Interviewer: The target is an oxidoreductase from Enterobacteriaceae: MLNGLKPLSRSLRWGMIGGGGTSQIGYSHRCAALRDNVYTLLAGALDVDAERGRAFGEQLGIAPERCYADYQTLFREEAQRPDGIEVVSVTTPNNTHFAITKAALEAGLHVICEKPLCFTAEEARELVDLSKKQNKIVGVTYGYAGYQMIQQARQMIADGLLGEIRIVNMQFAHGFP

The starting minibinder is: DDDDEIDVEAEIFIKDKNGKDYYFEIEFTITEDEIDNVLYIVLFFVLYLIIKNGIPPPTSRDLNITFKRS

A model of the two together, with the target as the first chain:
């Protein structure tokens, strides 16, 4: 249960690009997102092989008509649905993150993208501008800061340690300085 | 059993672009083998809170997360 808020009234409609089969990153996203009914997985483009993606999506309980062959089709079709997704995870190979995140933002979606978000400062500026224009969030587990947060949580738990740990940097709609 | 479950509590402070402050407490239970997923869990919850509460998207500098003793 989330403290400080009224009880959950509905989940967010969530989709995944990549992360099918034996993907550990895909599994980590699903483990995190599906806790306490805060997200519902409704659509996926889960594999470059459309049949493998469909078969895996069905194992996850995604309706067959929402198991898409590629992200371009997913974004186009989901944008036309009154019950379309509103958040998407991007867990594909690194060199695809920029194009898919850009397309998701253009489709009006919030994005959770695996690091790295992109490769160049120009790409980063473009995503920041688009995120602002669309008023949508791009969440990224970013490099060294994310690693230190995990190590602090791990140490706190292992030692039975107590007290506050401040996490100063968490990447949302990240741009260059 | 109790030795295999860990309660995680965190305070989330968000300041939106207009200077308005938001505060949330989240609580979830993990097993020891889920420790590496804590970052993902927090990220998804923070996004959920921002969207559901209509918070104007913060920058990383306007987001503070503090873990508490269980």
């Amino acid at each position: 249960m989330l403290n400080g808020l009224k009880p959950l009234s509905r989940s967010l409609r969530w989709g995944m690009i990549g992360g099918g089969g034996t993907s550990q990153i895909g599994y980590s996203h699903r483990c995190a997102a599906l806790r306490d009914n805060v997200y519902t997985l409704l659509a996926g483009a889960l594999d470059v092989d459309a049949e493998r993606g469909r078969a895996f999506g069905e194992q996850l309980g995604i309706a067959p008509e929402r198991c898409y062959a590629d992200y371009q089709t997913l974004f186009r079709e989901e944008a036309q649905r009154p019950d379309g997704i509103e958040v998407v995870s991007v867990t594909t190979p690194n060199n695809t993150h920029f194009a898919i995140t850009k397309a998701a933002l253009e489709a009006g979606l919030h994005v959770i993208c695996e690091k790295p978000l992109c490769f160049t400062a120009e790409e980063a500026r473009e995503l920041v501008d688009l995120s602002k224009k669309q008023n949508k969030i791009v969440g990224v587990t970013y490099g060294y800061a994310g690693y230190q947060m995990i190590q602090q949580a791990r140490q706190m738990i292992a030692d039975g340690l107590l007290g506050e740990i401040r996490i100063v940097n968490m990447q949302f709609a990240h741009g260059f300085p | 059993d109790d030795d295999d479950e860990i309660d995680v509590e965190a305070e989330i402070f968000i300041k939106d672009k207009n200077g308005k402050d938001y505060y949330f407490e989240i609580e979830f239970t993990i097993t020891e083998d889920e420790i590496d997923n804590v970052l993902y869990i927090v990220l998804f919850f923070v996004l959920y809170l921002i969207i559901k509460n209509g918070i104007p998207p913060p920058t990383s500098r306007d987001l503070n997360i503090t873990f508490k003793r269980s």

Designer: Every structure here is predicted, and each binding outcome is computed from its interface, not measured.

Interviewer: What happens in the first round, E27Y/Y48L?

Designer: The binder's Glu27, on strand 2, grazes target Met1 and Asn3. Its helix residue Tyr48 lies against target Leu2, Leu8, Leu12, Val38 and Tyr39. The variant is expected to be a far weaker binder and has no reliable pose. Leucine may underfill the tyrosine's space, but either change could be responsible.

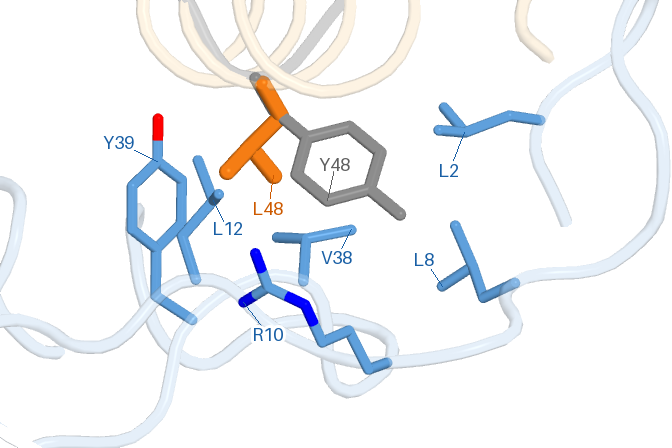
Y48L overlaid on the parent pose near target Leu8, Leu12 and Tyr39, with the old side chain gray, the new one orange and target residues blue. Throughout, dashed lines are the polar contacts of just the one model drawn; a bond that most other predictions lack is treated as absent in the text.

Interviewer: And L47F, on the same helix?

Designer: Leu47 touches target Ile112 and Ile137. With phenylalanine, predicted affinity is about the same, so the parent sequence stays. The ring also reaches target Val87, His110, Val111 and Gly139, which suggests room for extra bulk but little reward for it.

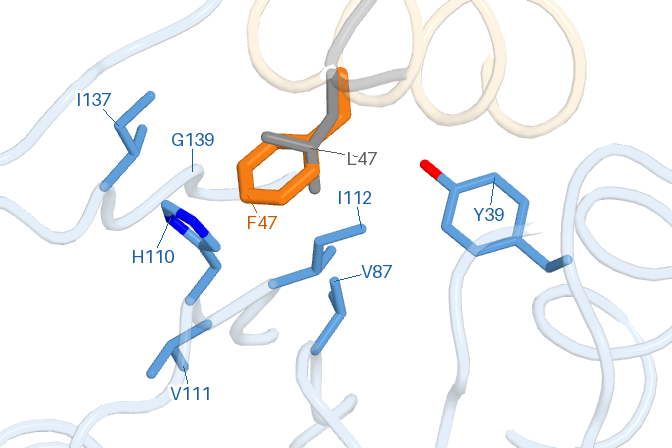
L47F among target Val87, His110, Ile112 and Ile137.

Interviewer: What about D62E?

Designer: Asp62, on strand 3, has no consistent contact with the target. The change is predicted to improve binding and enters the parent sequence. Glu62 finds no steady partner either, but the pose shifts, parting binder Tyr48 from target Leu2, binder Pro57 from target Asn135, and binder Ile65 from target Met170. These contacts don't explain the gain.

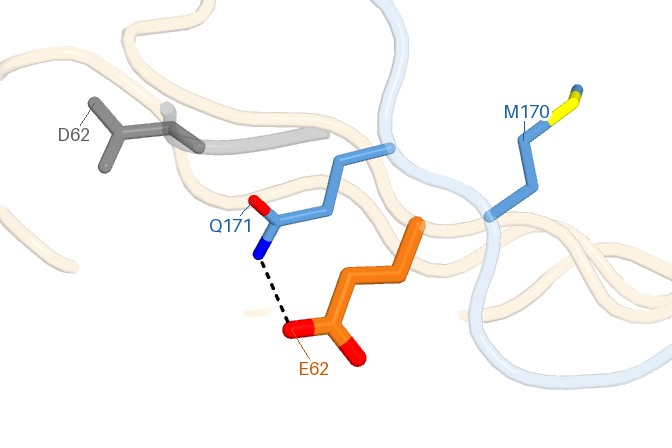
D62E near target Met170 and Gln171, with the old binder overlaid on the new pose.

Interviewer: How does F44S fare?

Designer: Phe44, in mid-helix, nestles among target Trp14, His29, Ala32, Ala33, Tyr39 and Ile112. Predicted affinity is much lower with serine. No dependable pose emerges, probably because a small polar side chain leaves this largely hydrophobic pocket empty.

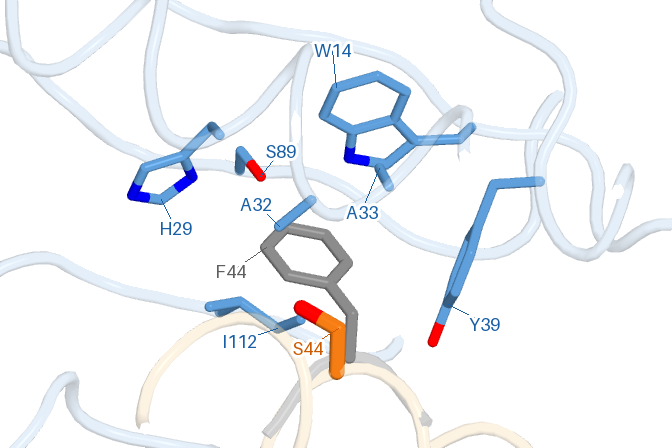
F44S overlaid on the parent pose, amid target Trp14, His29, Tyr39 and Ile112.

Interviewer: What does I41D/I51T do?

Designer: Both are helix positions: Ile41 meets target Ala32 and Arg35, while Ile51 meets target Leu12 and His110. The pair is far inferior by the score, and the binder cannot be placed with confidence. Burying polar groups in place of hydrocarbon is a likely cost, though the two effects can't be separated.

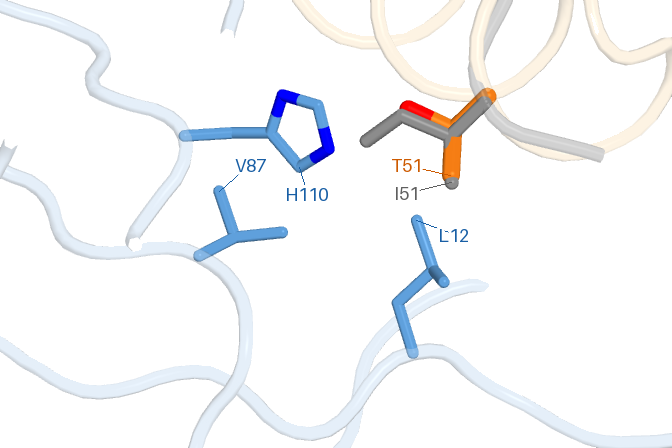
I51T overlaid on the parent pose, beside target Leu12, Val87 and His110.

Interviewer: And E25D, on strand 2?

Designer: Glu25 only brushes target Asn3. Predicted affinity is essentially unchanged, and the change is not kept. Asp25 makes a backbone hydrogen bond to that asparagine, an interaction that needs no particular side chain, and the charge is conserved.

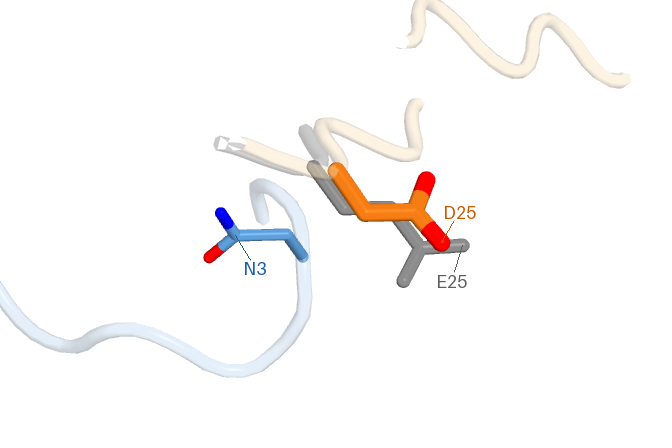
E25D beside target Asn3.

Interviewer: What comes of I51G/N64V?

Designer: Ile51 rests on target Leu12 and His110, and Asn64, on strand 3, skims target Ile167, Val168 and Asn169. Together the changes are predicted to impair binding severely, leaving no trustworthy pose. Glycine removes the side chain and can loosen a helix. Both rounds that replace Ile51 fit a need for hydrophobic bulk there, but neither isolates it.

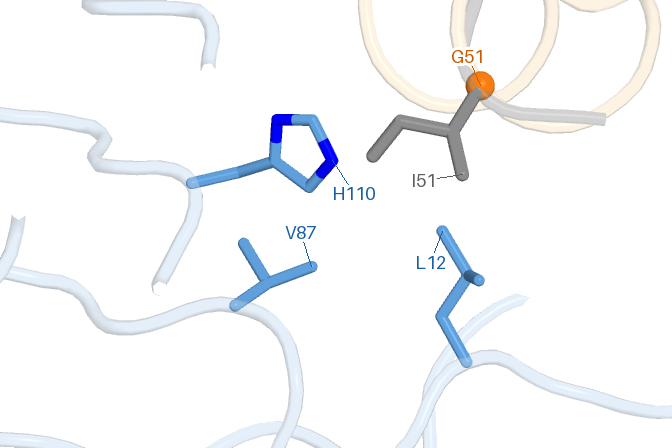
I51G overlaid on the parent pose, near target Leu12, Val87 and His110.

Interviewer: How about F24T?

Designer: Phe24, on strand 2, has no lasting target contact. Threonine is about level by the score and is not adopted. It touches target Leu2 and Leu5, and binder Tyr22 and Asn53 also reach Leu5. However, binder Glu27 loses its hydrogen bond to target Asn3, and binder Thr29 and Glu34 lose their polar links to target Arg35. The gains and losses may cancel.

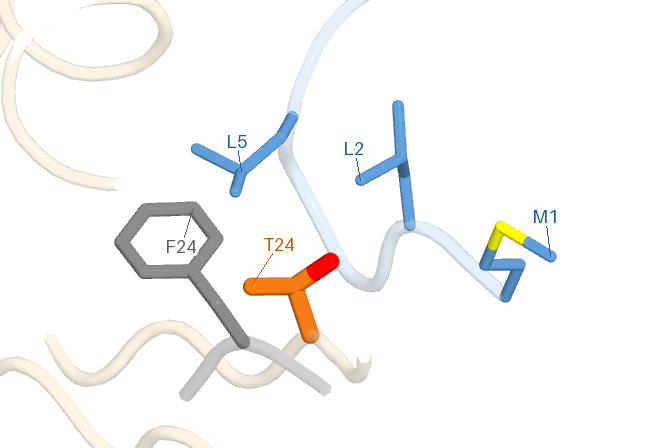
F24T beside target Met1, Leu2 and Leu5.

Interviewer: What happens with K52I/P57E?

Designer: Lys52, on the helix, touches target Leu12 and hydrogen-bonds to the backbone of target Arg10, close to that residue's positive charge. Pro57, in the following loop, contacts target Ile137. This variant is expected to be a stronger binder and becomes the parent sequence. Ile52 lies against target Arg10 and Leu12, Glu57 meets target Lys132, and binder Ile35 gains contact with target Ala153 and Arg154. Relieving repulsion could help, as could placing an acid near a lysine, but neither change is tested alone.

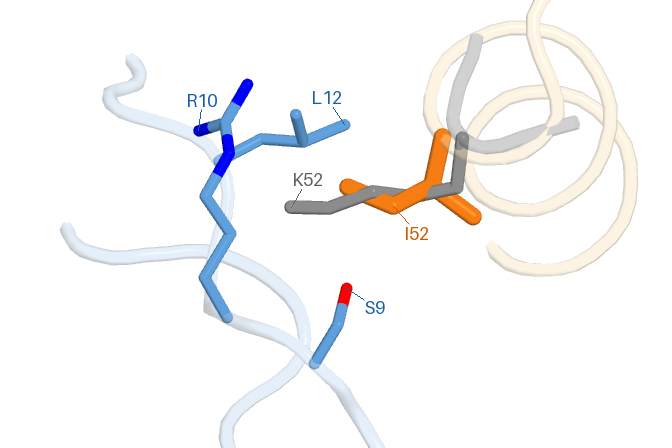
K52I next to target Ser9, Arg10 and Leu12.

Interviewer: And Y48L/I52L on that sequence?

Designer: Tyr48 sits among target Leu8, Leu12, Val38 and Tyr39 and hydrogen-bonds to the backbone of target Arg10. Ile52 touches target Arg10 and Leu12. Predicted affinity is far lower, with no convincing pose. Leucine lacks tyrosine's ring and hydroxyl, and Y48L now features in two large losses, making it the likelier cause, though it has a companion change each time.

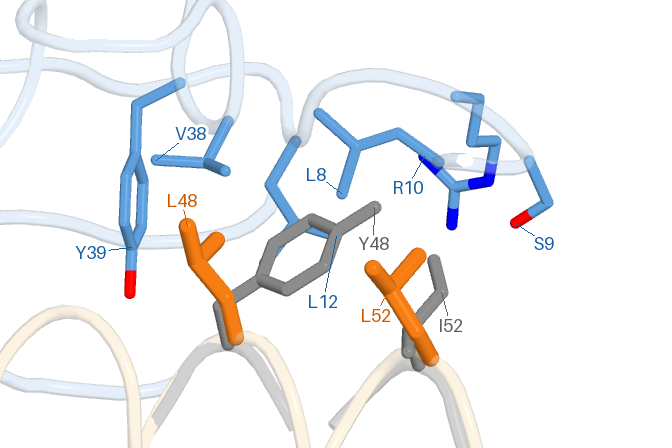
Y48L/I52L overlaid on the parent pose, with target Leu8, Arg10, Leu12, Val38 and Tyr39.

Interviewer: What does F44L give?

Designer: Phe44 still occupies the pocket around target Trp14 and His29. Leucine is predicted to impair binding greatly. It keeps target Ala32, Ala33, Tyr39 and Ile112, including the backbone hydrogen bond to Tyr39, but loses Trp14 and His29. Taken with serine, this suggests that the pocket needs an aromatic ring's reach and flat face as well as hydrophobicity.

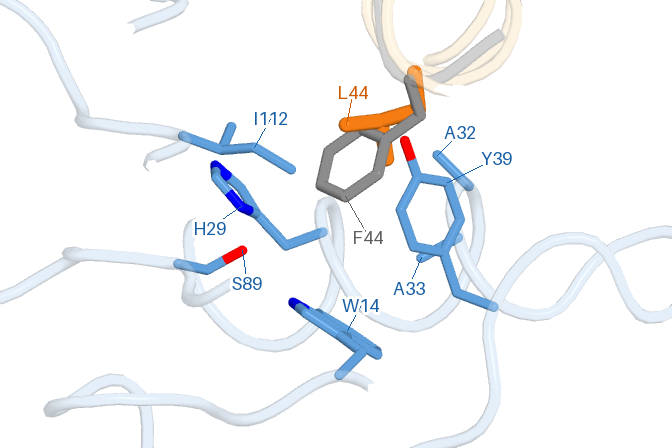
F44L among target Trp14, His29, Ala32, Tyr39 and Ile112.

Interviewer: And L63I, on strand 3?

Designer: Leu63 contacts target Met170, and its backbone hydrogen-bonds with that of target Asn169. Expected binding is about the same, so leucine stays. Ile63 only grazes target Tyr142 and Ile167 through Asn169, while binder Glu57 gains a salt bridge with target Lys132, perhaps offsetting the looser contact.

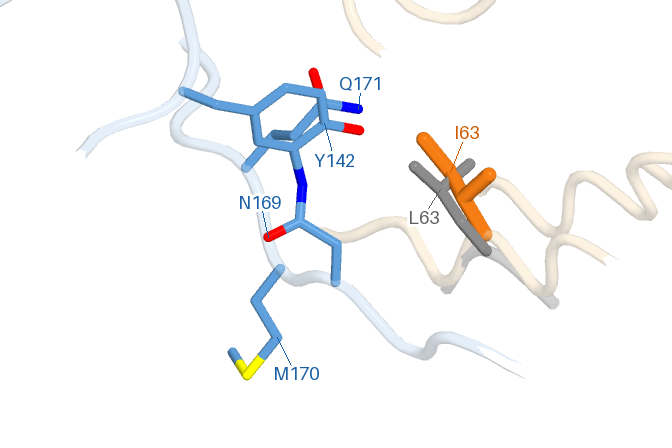
L63I near target Tyr142, Asn169 and Met170.

Interviewer: How does I35P turn out?

Designer: Ile35, early in the helix, leans on target Ala153 and Arg154. The variant is expected to be a weaker binder. Of those partners, proline keeps only Arg154. Binder Val46 gains target Phe172, but binder Glu34 loses its salt bridge to target Arg35, and binder Glu57 leaves target Lys132. Proline lacks a backbone amide hydrogen and may distort this turn.

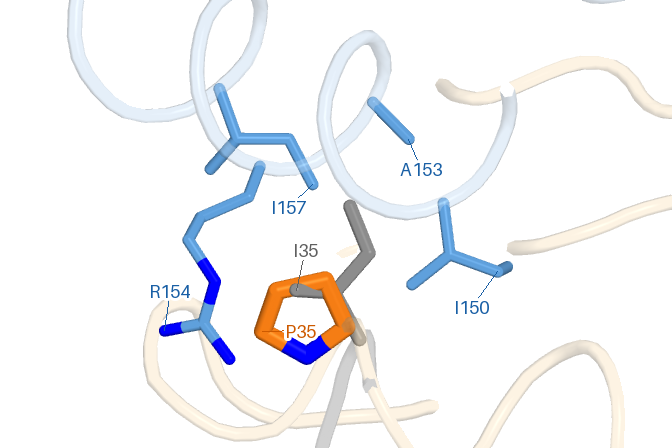
I35P beside target Ile150, Ala153, Arg154 and Ile157.

Interviewer: What about I35V/L47A?

Designer: Ile35 has those same partners, and Leu47 now touches target Ile112 and Gly139. The pair roughly ties by the score and is set aside. Val35 retains Arg154 and Ala47 retains Ile112, while binder Ile51 reaches target Ile137 and binder Arg69 hydrogen-bonds to the backbone of target Ile157. Valine also gives up Ala153, so proline's cost more likely comes from its backbone geometry.

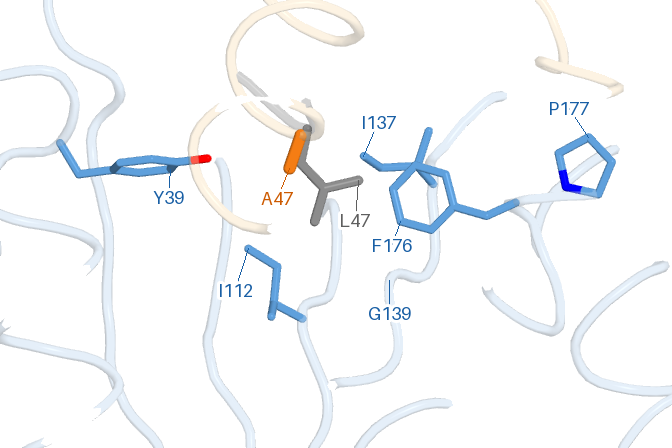
L47A near target Ile112, Ile137 and Gly139.

Interviewer: What is the effect of I26V?

Designer: Ile26, on strand 2, has no persistent target contact in this parent sequence. Predicted affinity hardly moves, so isoleucine remains. Valine touches target Leu2, apparently too little to matter.

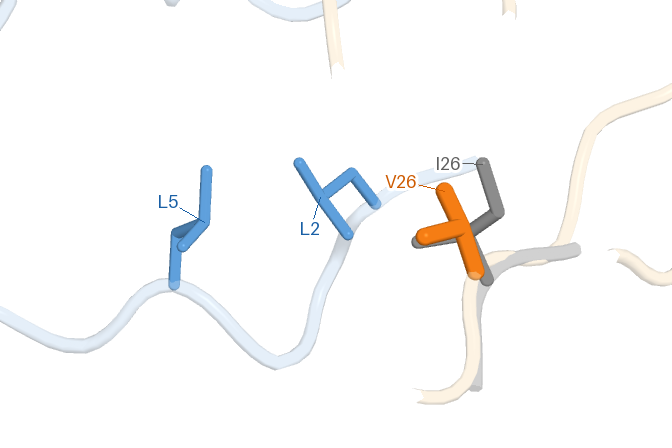
I26V beside target Leu2 and Leu5.

Interviewer: And T66R?

Designer: Thr66, on strand 3, rests against target Glu164. The change is predicted neither to improve nor to impair binding appreciably, and is dropped. Arginine forms a salt bridge with Glu164 but also lies against target Arg166, so attraction and repulsion may balance.

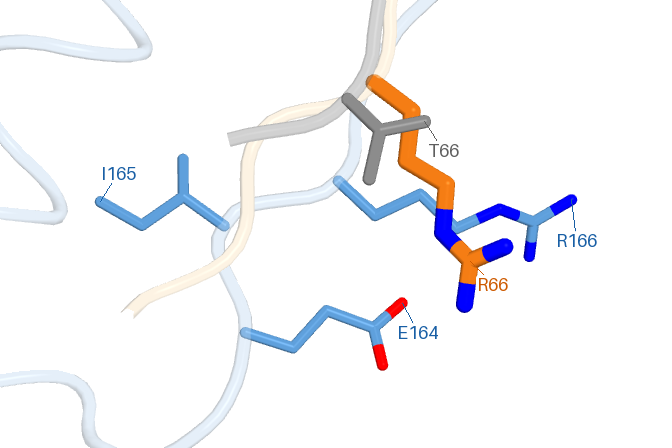
T66R with target Glu164, Ile165 and Arg166.

Interviewer: How does T66E/K68Y compare?

Designer: Thr66 again starts against target Glu164, and Lys68, on the same strand, brushes target Gly163. Predicted affinity is similar, and the parent sequence stands. Glu66 contacts target Ile165, Arg166 and Ile167, while Tyr68 just skims target Glu164. This patch carries both charges and seems to prefer neither at position 66.

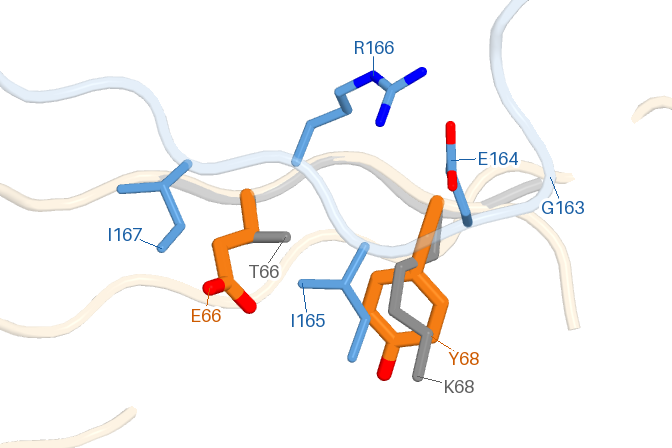
T66E/K68Y along target Gly163 through Ile167.

Interviewer: What does I26A do?

Designer: Ile26 still lacks a steady target partner. Alanine is superior by the score and is kept. It touches target Leu2, as binder Phe28 and Ile41 now do, and binder Glu27 pairs its backbone with Leu2. Binder Glu57 loses target Lys132. Valine also touches Leu2 without benefit, so the gain plausibly comes from alanine being small enough to let the target's N-terminus settle along the strand.

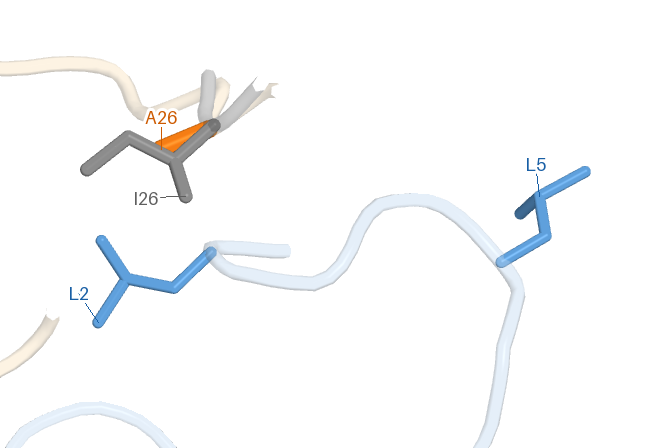
I26A beside target Leu2 and Leu5.

Interviewer: Which design is best overall?

Designer: The one carrying I26A/K52I/P57E/D62E. Its modelled interface is confident, and its predicted affinity is far higher than the starting design's. Its sequence is: DDDDEIDVEAEIFIKDKNGKDYYFEAEFTITEDEIDNVLYIVLFFVLYLIIINGIPEPTSRELNITFKRS

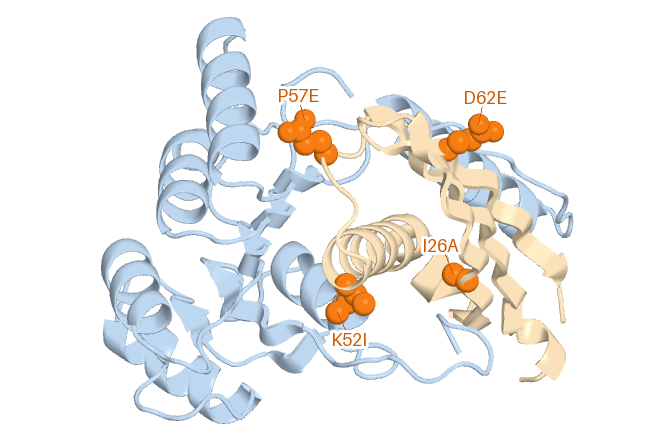
The whole final complex, with the target pale blue, the binder pale orange and the I26A/K52I/P57E/D62E side chains as orange spheres.

Interviewer: So what does this target want from a binder?

Designer: The predictions favor a helix with aromatic anchors. The clearest is binder Phe44, reaching target Trp14 and His29. Paired changes also support Tyr48, near target Leu8 and Tyr39, and hydrophobic side chains at binder positions 41 and 51. Binder Tyr40 hydrogen-bonds to target Glu114 and binder Asp36 forms a salt bridge with target Arg154, though neither is tested.

Around that core, they favor alanine at binder position 26, beside target Leu2, and isoleucine at 52 together with glutamate at 57. They also favor glutamate at 62, which forms a salt bridge with target Arg166 in the final model. Binder positions 24, 25, 47, 63, 66 and 68 tolerate the changes tried. The predictions argue against shrinking the aromatic anchors, putting polar residues or glycine in place of Ile41 and Ile51, and introducing proline at 35.